Single substitutions in an antibody Fv modelled against an Aeromonas HEAT repeat protein

The target was a HEAT repeat domain-containing protein from Aeromonas, and the sequence used may represent only one of its domains. The binding site combined helical surfaces with two loops, each containing an Asp-Pro-Arg motif. All structures and outcomes described here were predicted by computation, and none was measured experimentally.

Target sequence: MMNNEQKLIHHLLAGVKDPRSDVKAAALIAIGESGMIDEDLFIAALEDGVKDPRADVKAAAHAGMGRMLRNSNRQ

Starting Fv, heavy chain (HC) and light chain (LC) variable domains: VH: EVQLQESGPSLVKPSQTLSLTCSVTGDIDDVYQWSWIRKFPGNKLEYMGYISLEEITYYHPSLKSRISITRDTSKNQHYLQLSSVTTEDTATYYCANDGFRYWGEGTLVTVSA VL: DIVLTQSPATLSVTPGDSVSLSCRASQSVKQDFHWYQQKSHESPRLLIKYATVLESGIPSRFSGSGSGTDFTLSINSVETEDFGMYFCQQVHTETVTFGGGTKLEIK

This is the structural model for those sequences.
Amino acid sequence: MMNNEQKLIHHLLAGVKDPRSDVKAAALIAIGESGMIDEDLFIAALEDGVKDPRADVKAAAHAGMGRMLRNSNRQ
Amino acid sequence: EVQLQESGPSLVKPSQTLSLTCSVTGDIDDVYQWSWIRKFPGNKLEYMGYISLEEITYYHPSLKSRISITRDTSKNQHYLQLSSVTTEDTATYYCANDGFRYWGEGTLVTVSA
Amino acid sequence: DIVLTQSPATLSVTPGDSVSLSCRASQSVKQDFHWYQQKSHESPRLLIKYATVLESGIPSRFSGSGSGTDFTLSINSVETEDFGMYFCQQVHTETVTFGGGTKLEIK
Repeated sequence: MMNNEQKLIHHLLAGVKDPRSDVKAAALIAIGESGMIDEDLFIAALEDGVKDPRADVKAAAHAGMGRMLRNSNRQ
Repeated sequence: EVQLQESGPSLVKPSQTLSLTCSVTGDIDDVYQWSWIRKFPGNKLEYMGYISLEEITYYHPSLKSRISITRDTSKNQHYLQLSSVTTEDTATYYCANDGFRYWGEGTLVTVSA
Repeated sequence: DIVLTQSPATLSVTPGDSVSLSCRASQSVKQDFHWYQQKSHESPRLLIKYATVLESGIPSRFSGSGSGTDFTLSINSVETEDFGMYFCQQVHTETVTFGGGTKLEIK
């Protein structure tokens, strides 16, 4: 049984698999805003996003990476 | 690889409910939404809607009063119900994954008195 | 709904010819756009995803171009197995739509 954090992680990872560019871009930004830098699947999603052939998704992935670094409380 | 197979009656009478099953096998870890699409005589394709793993549904507005898409996670099956059918609902019905890479073989449903 | 208009409706060619099929969207779909082949009695087969990306297992003679509203599927040196229907699709909105198709037939 997943707790609420696990459910939210699952939903964000589903968003990066959505075929619509706007949905995937929003999910990548939200992953970054979470600051959950130790979630390997979130890092993999951001890394995959920079390889997406669509420019708006690539941009969202780069922005997500920057937001992840800012929000993770790491130095 | 994902394999999809539609099943259900091939003949439905007008005013009845068309009911189809999509059975899914293979590696579904990457599949997040399952869609139903139909192809009318004359090669017109119509997107009918989807259901997600969270059971969020979307239905084409022209069908919204008559369509229901549901799933059974324990069986890896998704179901289409289309009520109050007419002869204009005669089509080949397909299920597909969210990337539209994998399609079922399609099943012809004829609506006839 | 976003309307996809494919042209021409029918394209008659000899094997070895190179062809281009057109699809125009009624409003921008960015690159949320796919091309399919469908032969008689078969399911649609994804050829090109996201306007330009060749799907795994599809011969390199197929290519796609375009963004926004104008999209082209190109087949370099048509082979006999390429004859059939070709459909475009937009997935930019939840109301996914398809073009009316182009029939590629032997001359």

Residues were numbered sequentially along each chain, without an antibody numbering scheme. In the starting model, the HC lay against target His11, Ala14 and Asp18. The LC faced the target stretches from Arg20 to Asp22 and from Pro53 to Asp56. Each step introduced a substitution into the template, meaning the best design up to that point, and was judged against it.

Step 1. LC Lys30Arg was predicted to render the Fv less potent at binding than the template. In CDR-L1, the lysine had formed salt bridges with target Asp22 and Asp56, whereas the arginine variant could not be placed on the target with confidence. Because the positive charge was conserved, the longer side chain and its broad guanidinium group may have fitted these carboxylates less well than a compact amine.

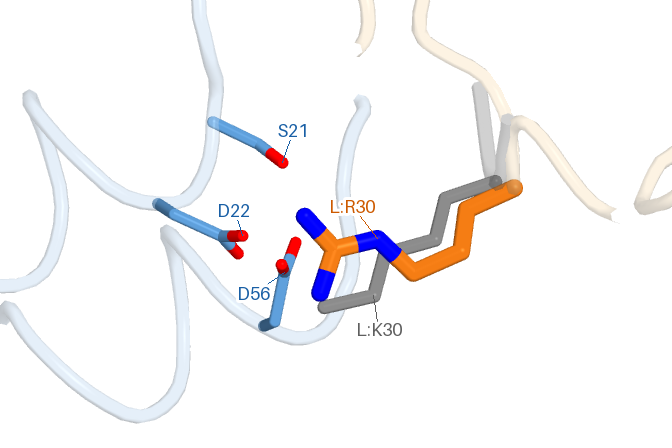
LC Lys30Arg, laid onto the template's pose near target Ser21, Asp22 and Asp56, with the old side chain in gray, the new one in orange and target residues in blue. Each close-up shows one of several predicted models, with close polar atoms joined by dashes; a bond that most other predictions lack is treated as absent in the text.

Step 2. With LC Val91Asp, the complex was expected to be less stable. This CDR-L3 valine had only grazed target Pro19 and Arg20, yet its replacement left the binding mode uncertain. A carboxylate is costly to remove from water, and a proline ring could have offered it no hydrogen bond in return.

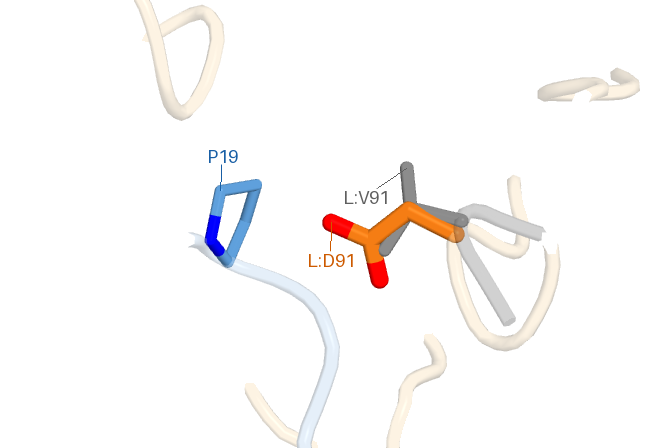
LC Val91Asp beside target Pro19.

Step 3. In terms of predicted binding, LC Gln31Leu was a setback. The CDR-L1 glutamine had made slight contact with target Pro53, Arg54 and Ala55, and no reliable complex was obtained with leucine. A flexible amide may have suited this partly charged surface better than a branched hydrocarbon, although such light contacts did not settle the cause.

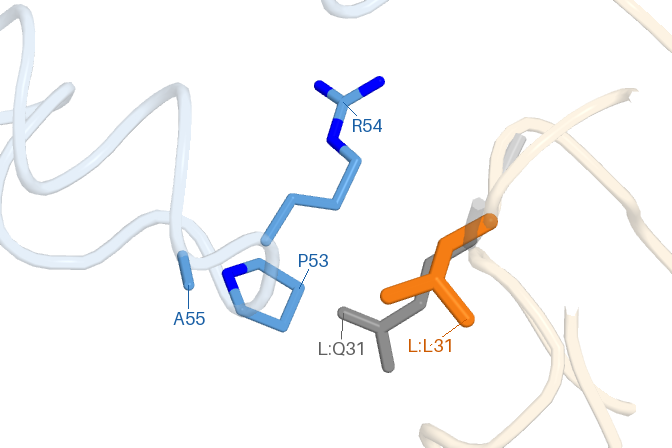
LC Gln31Leu beside target Pro53, Arg54 and Ala55.

Step 4. When LC Tyr50Val was made, modelled binding was poorer. The CDR-L2 tyrosine had rested against target Pro53 and Arg54, while the valine variant had no well-defined position on the target. Aromatic rings pair well with both proline and arginine, and valine was probably too small to cover the same surface.

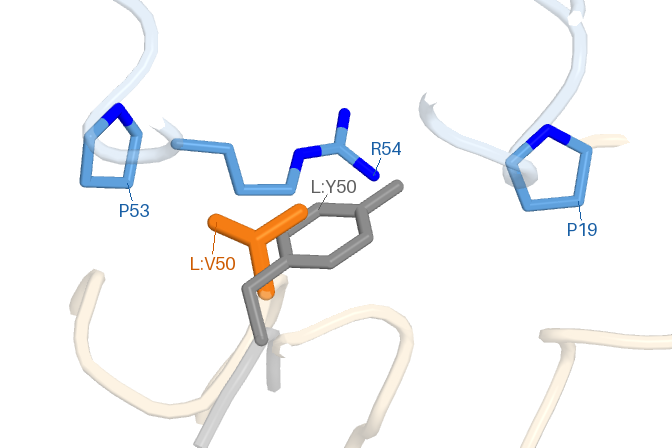
LC Tyr50Val with target Pro19, Pro53 and Arg54.

Step 5. LC Tyr50Met was examined next and was predicted to impair binding. Methionine offered more reach than valine towards target Pro53 and Arg54, but again no dependable arrangement emerged. This suggested that a long hydrophobic side chain could not stand in for the flat ring of tyrosine.

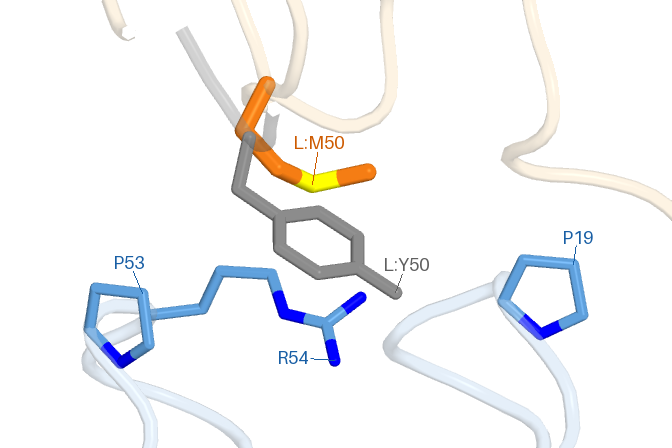
LC Tyr50Met with target Pro19, Pro53 and Arg54.

Step 6. LC Tyr50Arg was computed to make the Fv a less potent binder. The tyrosine packing gave way to an unresolved binding mode, and a positive charge near target Arg54 may have added repulsion. Since small, flexible and charged replacements had all fared worse, their common shortcoming appeared to be the loss of the phenolic ring.

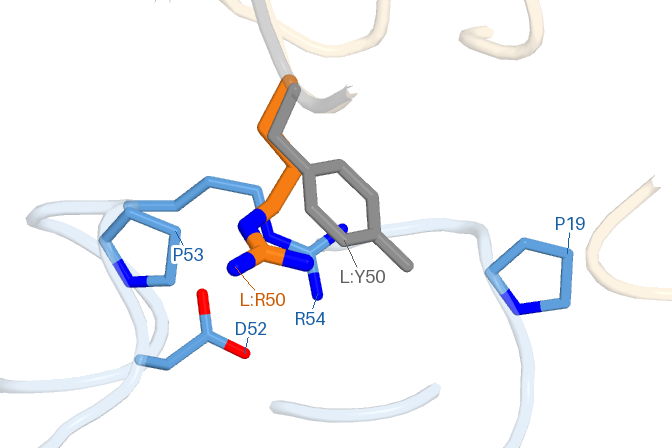
LC Tyr50Arg, laid onto the template's pose near target Pro19, Asp52, Pro53 and Arg54.

Step 7. Once the Fv acquired LC Glu94Trp, the predicted complex was less stable. The CDR-L3 glutamate had lain along target Arg20 and formed a salt bridge with it, whereas the tryptophan variant was not convincingly positioned. An indole can stack on arginine, but here that possibility apparently did not compensate for the missing negative charge.

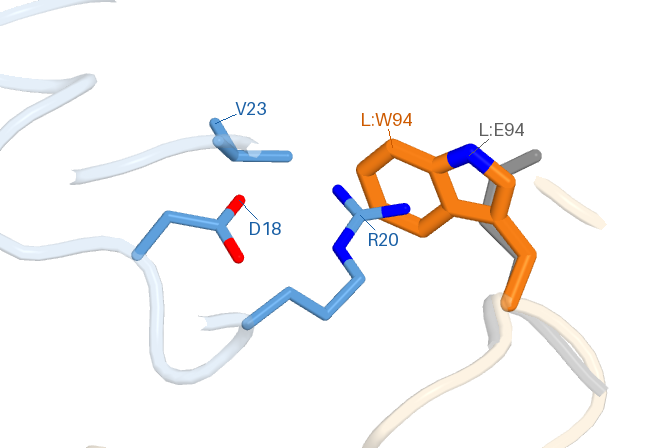
LC Glu94Trp, laid onto the template's pose near target Asp18, Arg20 and Val23.

Step 8. For modelled binding, HC Tyr32Met was a loss relative to the template. This CDR-H1 tyrosine had packed against target Ala14, and the methionine variant gave no trustworthy model of the complex. Alanine leaves a shallow patch on a helix, which a broad, rigid ring may have covered better than a flexible chain.

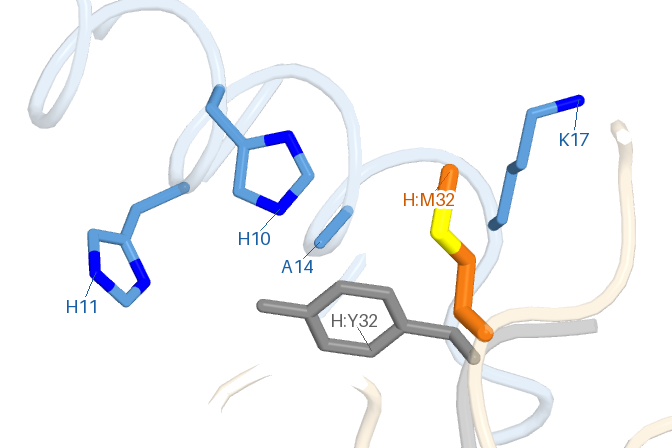
HC Tyr32Met with target His10, His11, Ala14 and Lys17.

Step 9. With LC Asp32Thr in place, binding was likely to be poorer. The CDR-L1 aspartate had packed against target Ser21, hydrogen-bonded to its side chain and backbone, and formed a salt bridge with target Arg54. The threonine variant could not be located reliably on the target. Its neutral hydroxyl was presumably unable to link the two target loops as the carboxylate had.

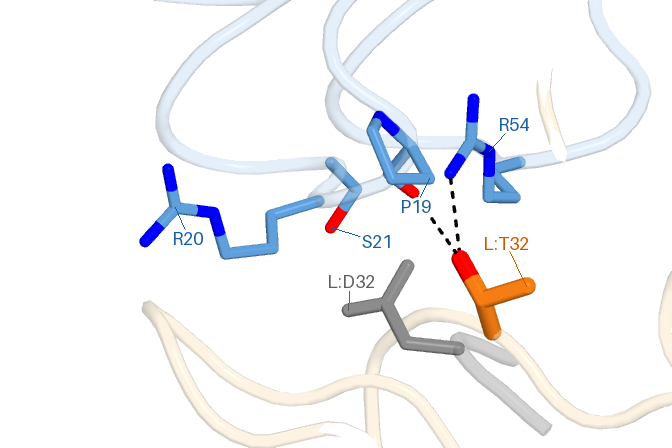
LC Asp32Thr with target Pro19, Arg20, Ser21 and Arg54.

Step 10. HC Asp98Arg was tested and was predicted to improve binding. In CDR-H3, the aspartate had only brushed target Lys17 and Pro19, whereas the arginine packed against Pro19, though it came close to the like charge of target Arg20. Elsewhere, HC Tyr32 gained packing with target Leu13, LC Val91 gained packing with Pro19, and LC Lys30 formed a hydrogen bond to target Ser21. Lys30 lost its salt bridge with target Asp22, and LC Asp32 ceased to pack against Ser21. The longer side chain and the accompanying rearrangement seemed to outweigh these costs, and the variant became the template.

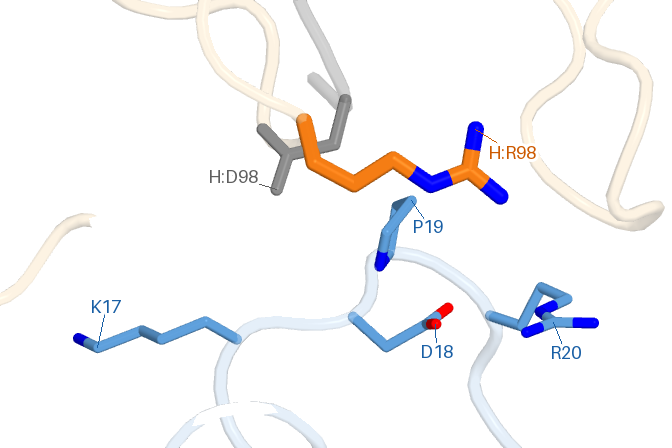
HC Asp98Arg with target Lys17, Asp18, Pro19 and Arg20.

Step 11. LC Glu94Tyr was predicted to leave the Fv far less potent than the new template. Where glutamate had packed and paired with target Arg20, tyrosine yielded no credible binding mode. As with tryptophan, an aromatic side chain had replaced an acidic one, reinforcing the inference that the salt bridge mattered.

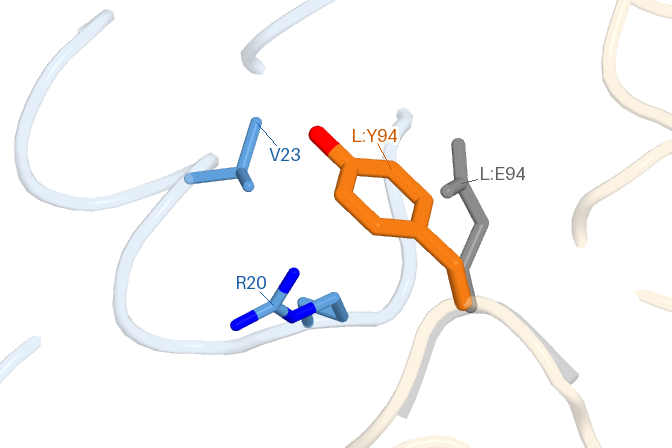
LC Glu94Tyr with target Arg20 and Val23.

Step 12. On introduction of HC Glu54Asp, the complex was computed to be more stable. The CDR-H2 glutamate had simply packed against target His11. Aspartate kept that contact and added a hydrogen bond to the histidine, while the neighbouring HC Leu53 also came to rest against it. Shortening the side chain by one methylene probably positioned the carboxylate better and let the loop settle closer. The substitution was carried forward.

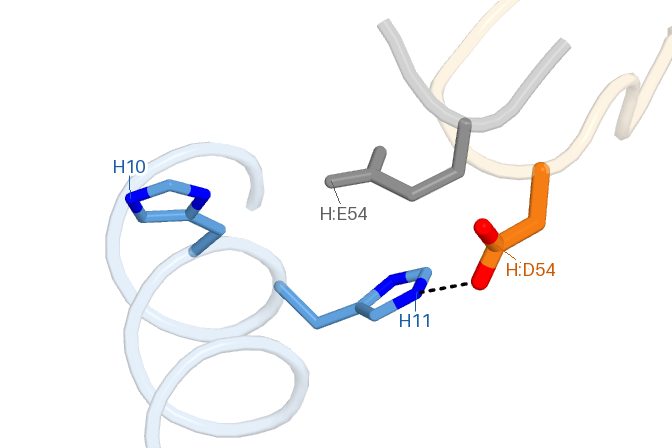
HC Glu54Asp with target His10 and His11.

Step 13. As regards predicted binding, LC Thr93Ser was neither a gain nor a loss. Both residues made only marginal contact with target Arg20 from CDR-L3, so the threonine methyl group appeared to contribute little. The template was retained.

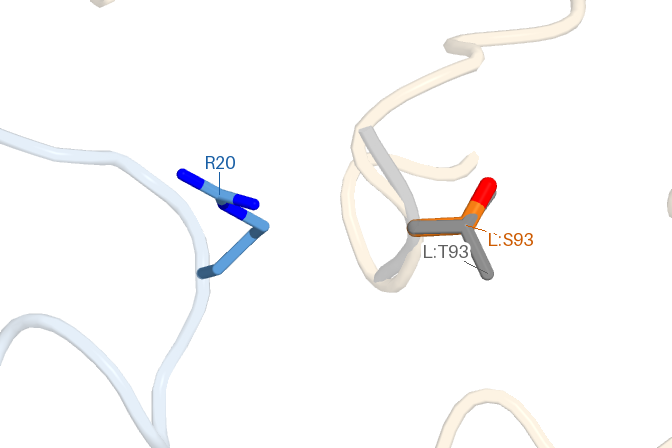
LC Thr93Ser beside target Arg20.

Step 14. When LC His92Phe was made, expected binding was comparable to that of the template. Either ring at this CDR-L3 position merely skimmed target Arg20. LC Asp32 regained packing with target Ser21 and made a hydrogen bond to its backbone, while HC Asp54 lost its packing with target His11. These shifts may have offset each other, and the substitution was not kept.

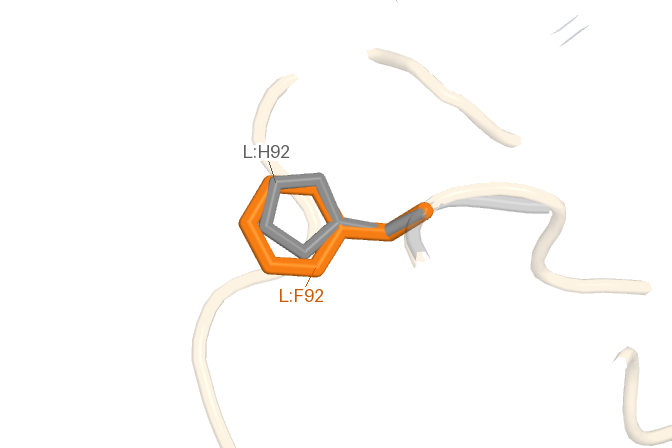
LC His92Phe, with no target residue close enough to be drawn.

Step 15. HC Arg101Glu was examined and, in the prediction, improved binding. Neither residue at this CDR-H3 position touched the target consistently, so the contacts did not explain the result. The charge reversal might have acted through loop conformation or longer-range electrostatics. This variant became the template.

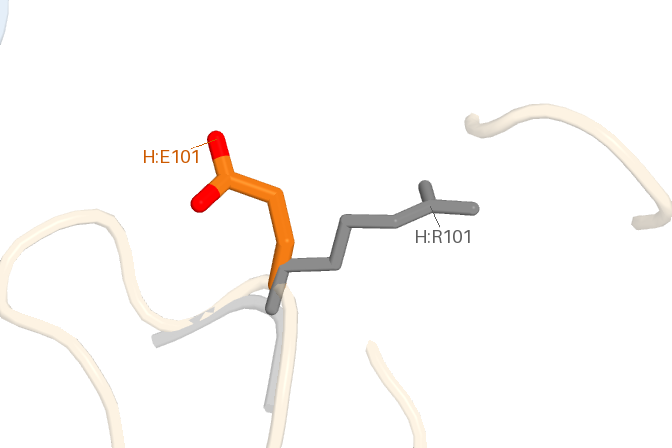
HC Arg101Glu, with no target residue close enough to be drawn.

Step 16. LC Phe33Leu was predicted to lower the binding potency of the Fv. Neither side chain made persistent contact with the target, but LC Lys30 lost its hydrogen bond to target Ser21, while LC Tyr50 gained one to target Arg54. The phenylalanine may have supported CDR-L1 from within, and it was retained.

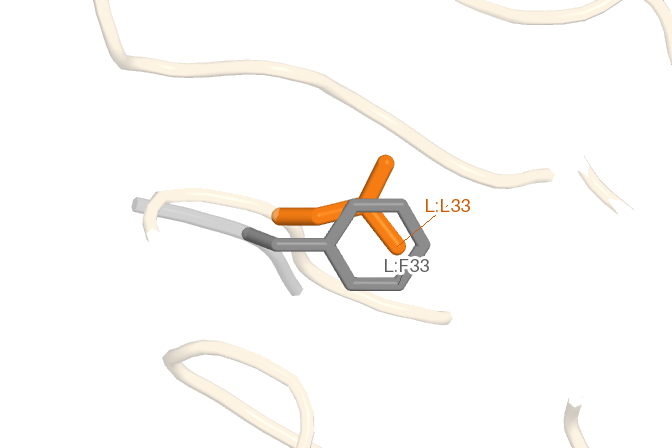
LC Phe33Leu, with no target residue close enough to be drawn.

The best design overall was that of step 15, carrying HC Glu54Asp/Asp98Arg/Arg101Glu with an unchanged LC. Its predicted binding was far better than that of the starting Fv, although its interface was modelled with only moderate confidence.

Final sequence: VH: EVQLQESGPSLVKPSQTLSLTCSVTGDIDDVYQWSWIRKFPGNKLEYMGYISLDEITYYHPSLKSRISITRDTSKNQHYLQLSSVTTEDTATYYCANRGFEYWGEGTLVTVSA VL: DIVLTQSPATLSVTPGDSVSLSCRASQSVKQDFHWYQQKSHESPRLLIKYATVLESGIPSRFSGSGSGTDFTLSINSVETEDFGMYFCQQVHTETVTFGGGTKLEIK

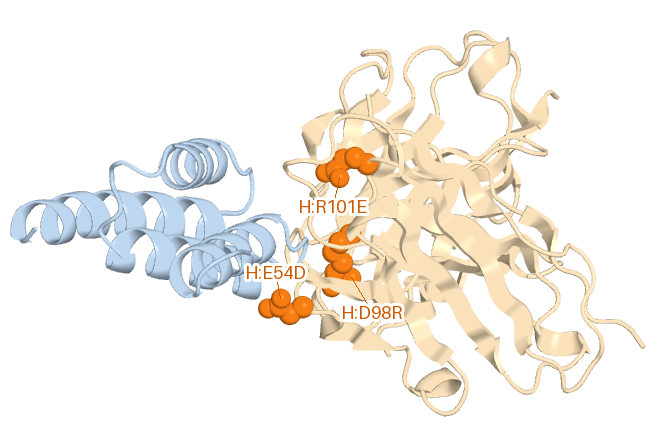
The whole final complex, with the target in pale blue, the Fv in pale orange and the side chains that differ from the start as orange spheres.

At the target loops, the predictions favoured well-matched charges on the LC: a lysine at position 30 for target Ser21 and Asp56, an aspartate at 32 for Ser21 and Arg54, and a glutamate at 94 for Arg20. They also favoured ring-shaped or nonpolar cover for the prolines, with LC Tyr50 over target Pro53 and Arg54, and LC Val91 against target Pro19. The long side chain of HC Arg98 lay on Pro19 as well, and in the final model it formed a salt bridge with target Asp18.

Along the target helix, the preferred partners were a ring at HC 32, covering Leu13, Ala14 and Lys17, and a short acid at HC 54, hydrogen-bonding to His11. HC Leu53 against target His10 and His11, HC Asp30 paired with target Lys17, and LC Val53 against target Pro53 also contributed contacts, but were never varied. Away from direct contact, glutamate was preferred to arginine at HC 101, and phenylalanine to leucine at LC 33.

The predictions argued against replacing either interface tyrosine with a non-aromatic residue, neutralising LC Asp32 or Glu94, exchanging LC Lys30 for arginine, placing an acid at LC 91, or substituting leucine for LC Gln31. LC positions 92 and 93 tolerated the modest changes tried, without predicted benefit.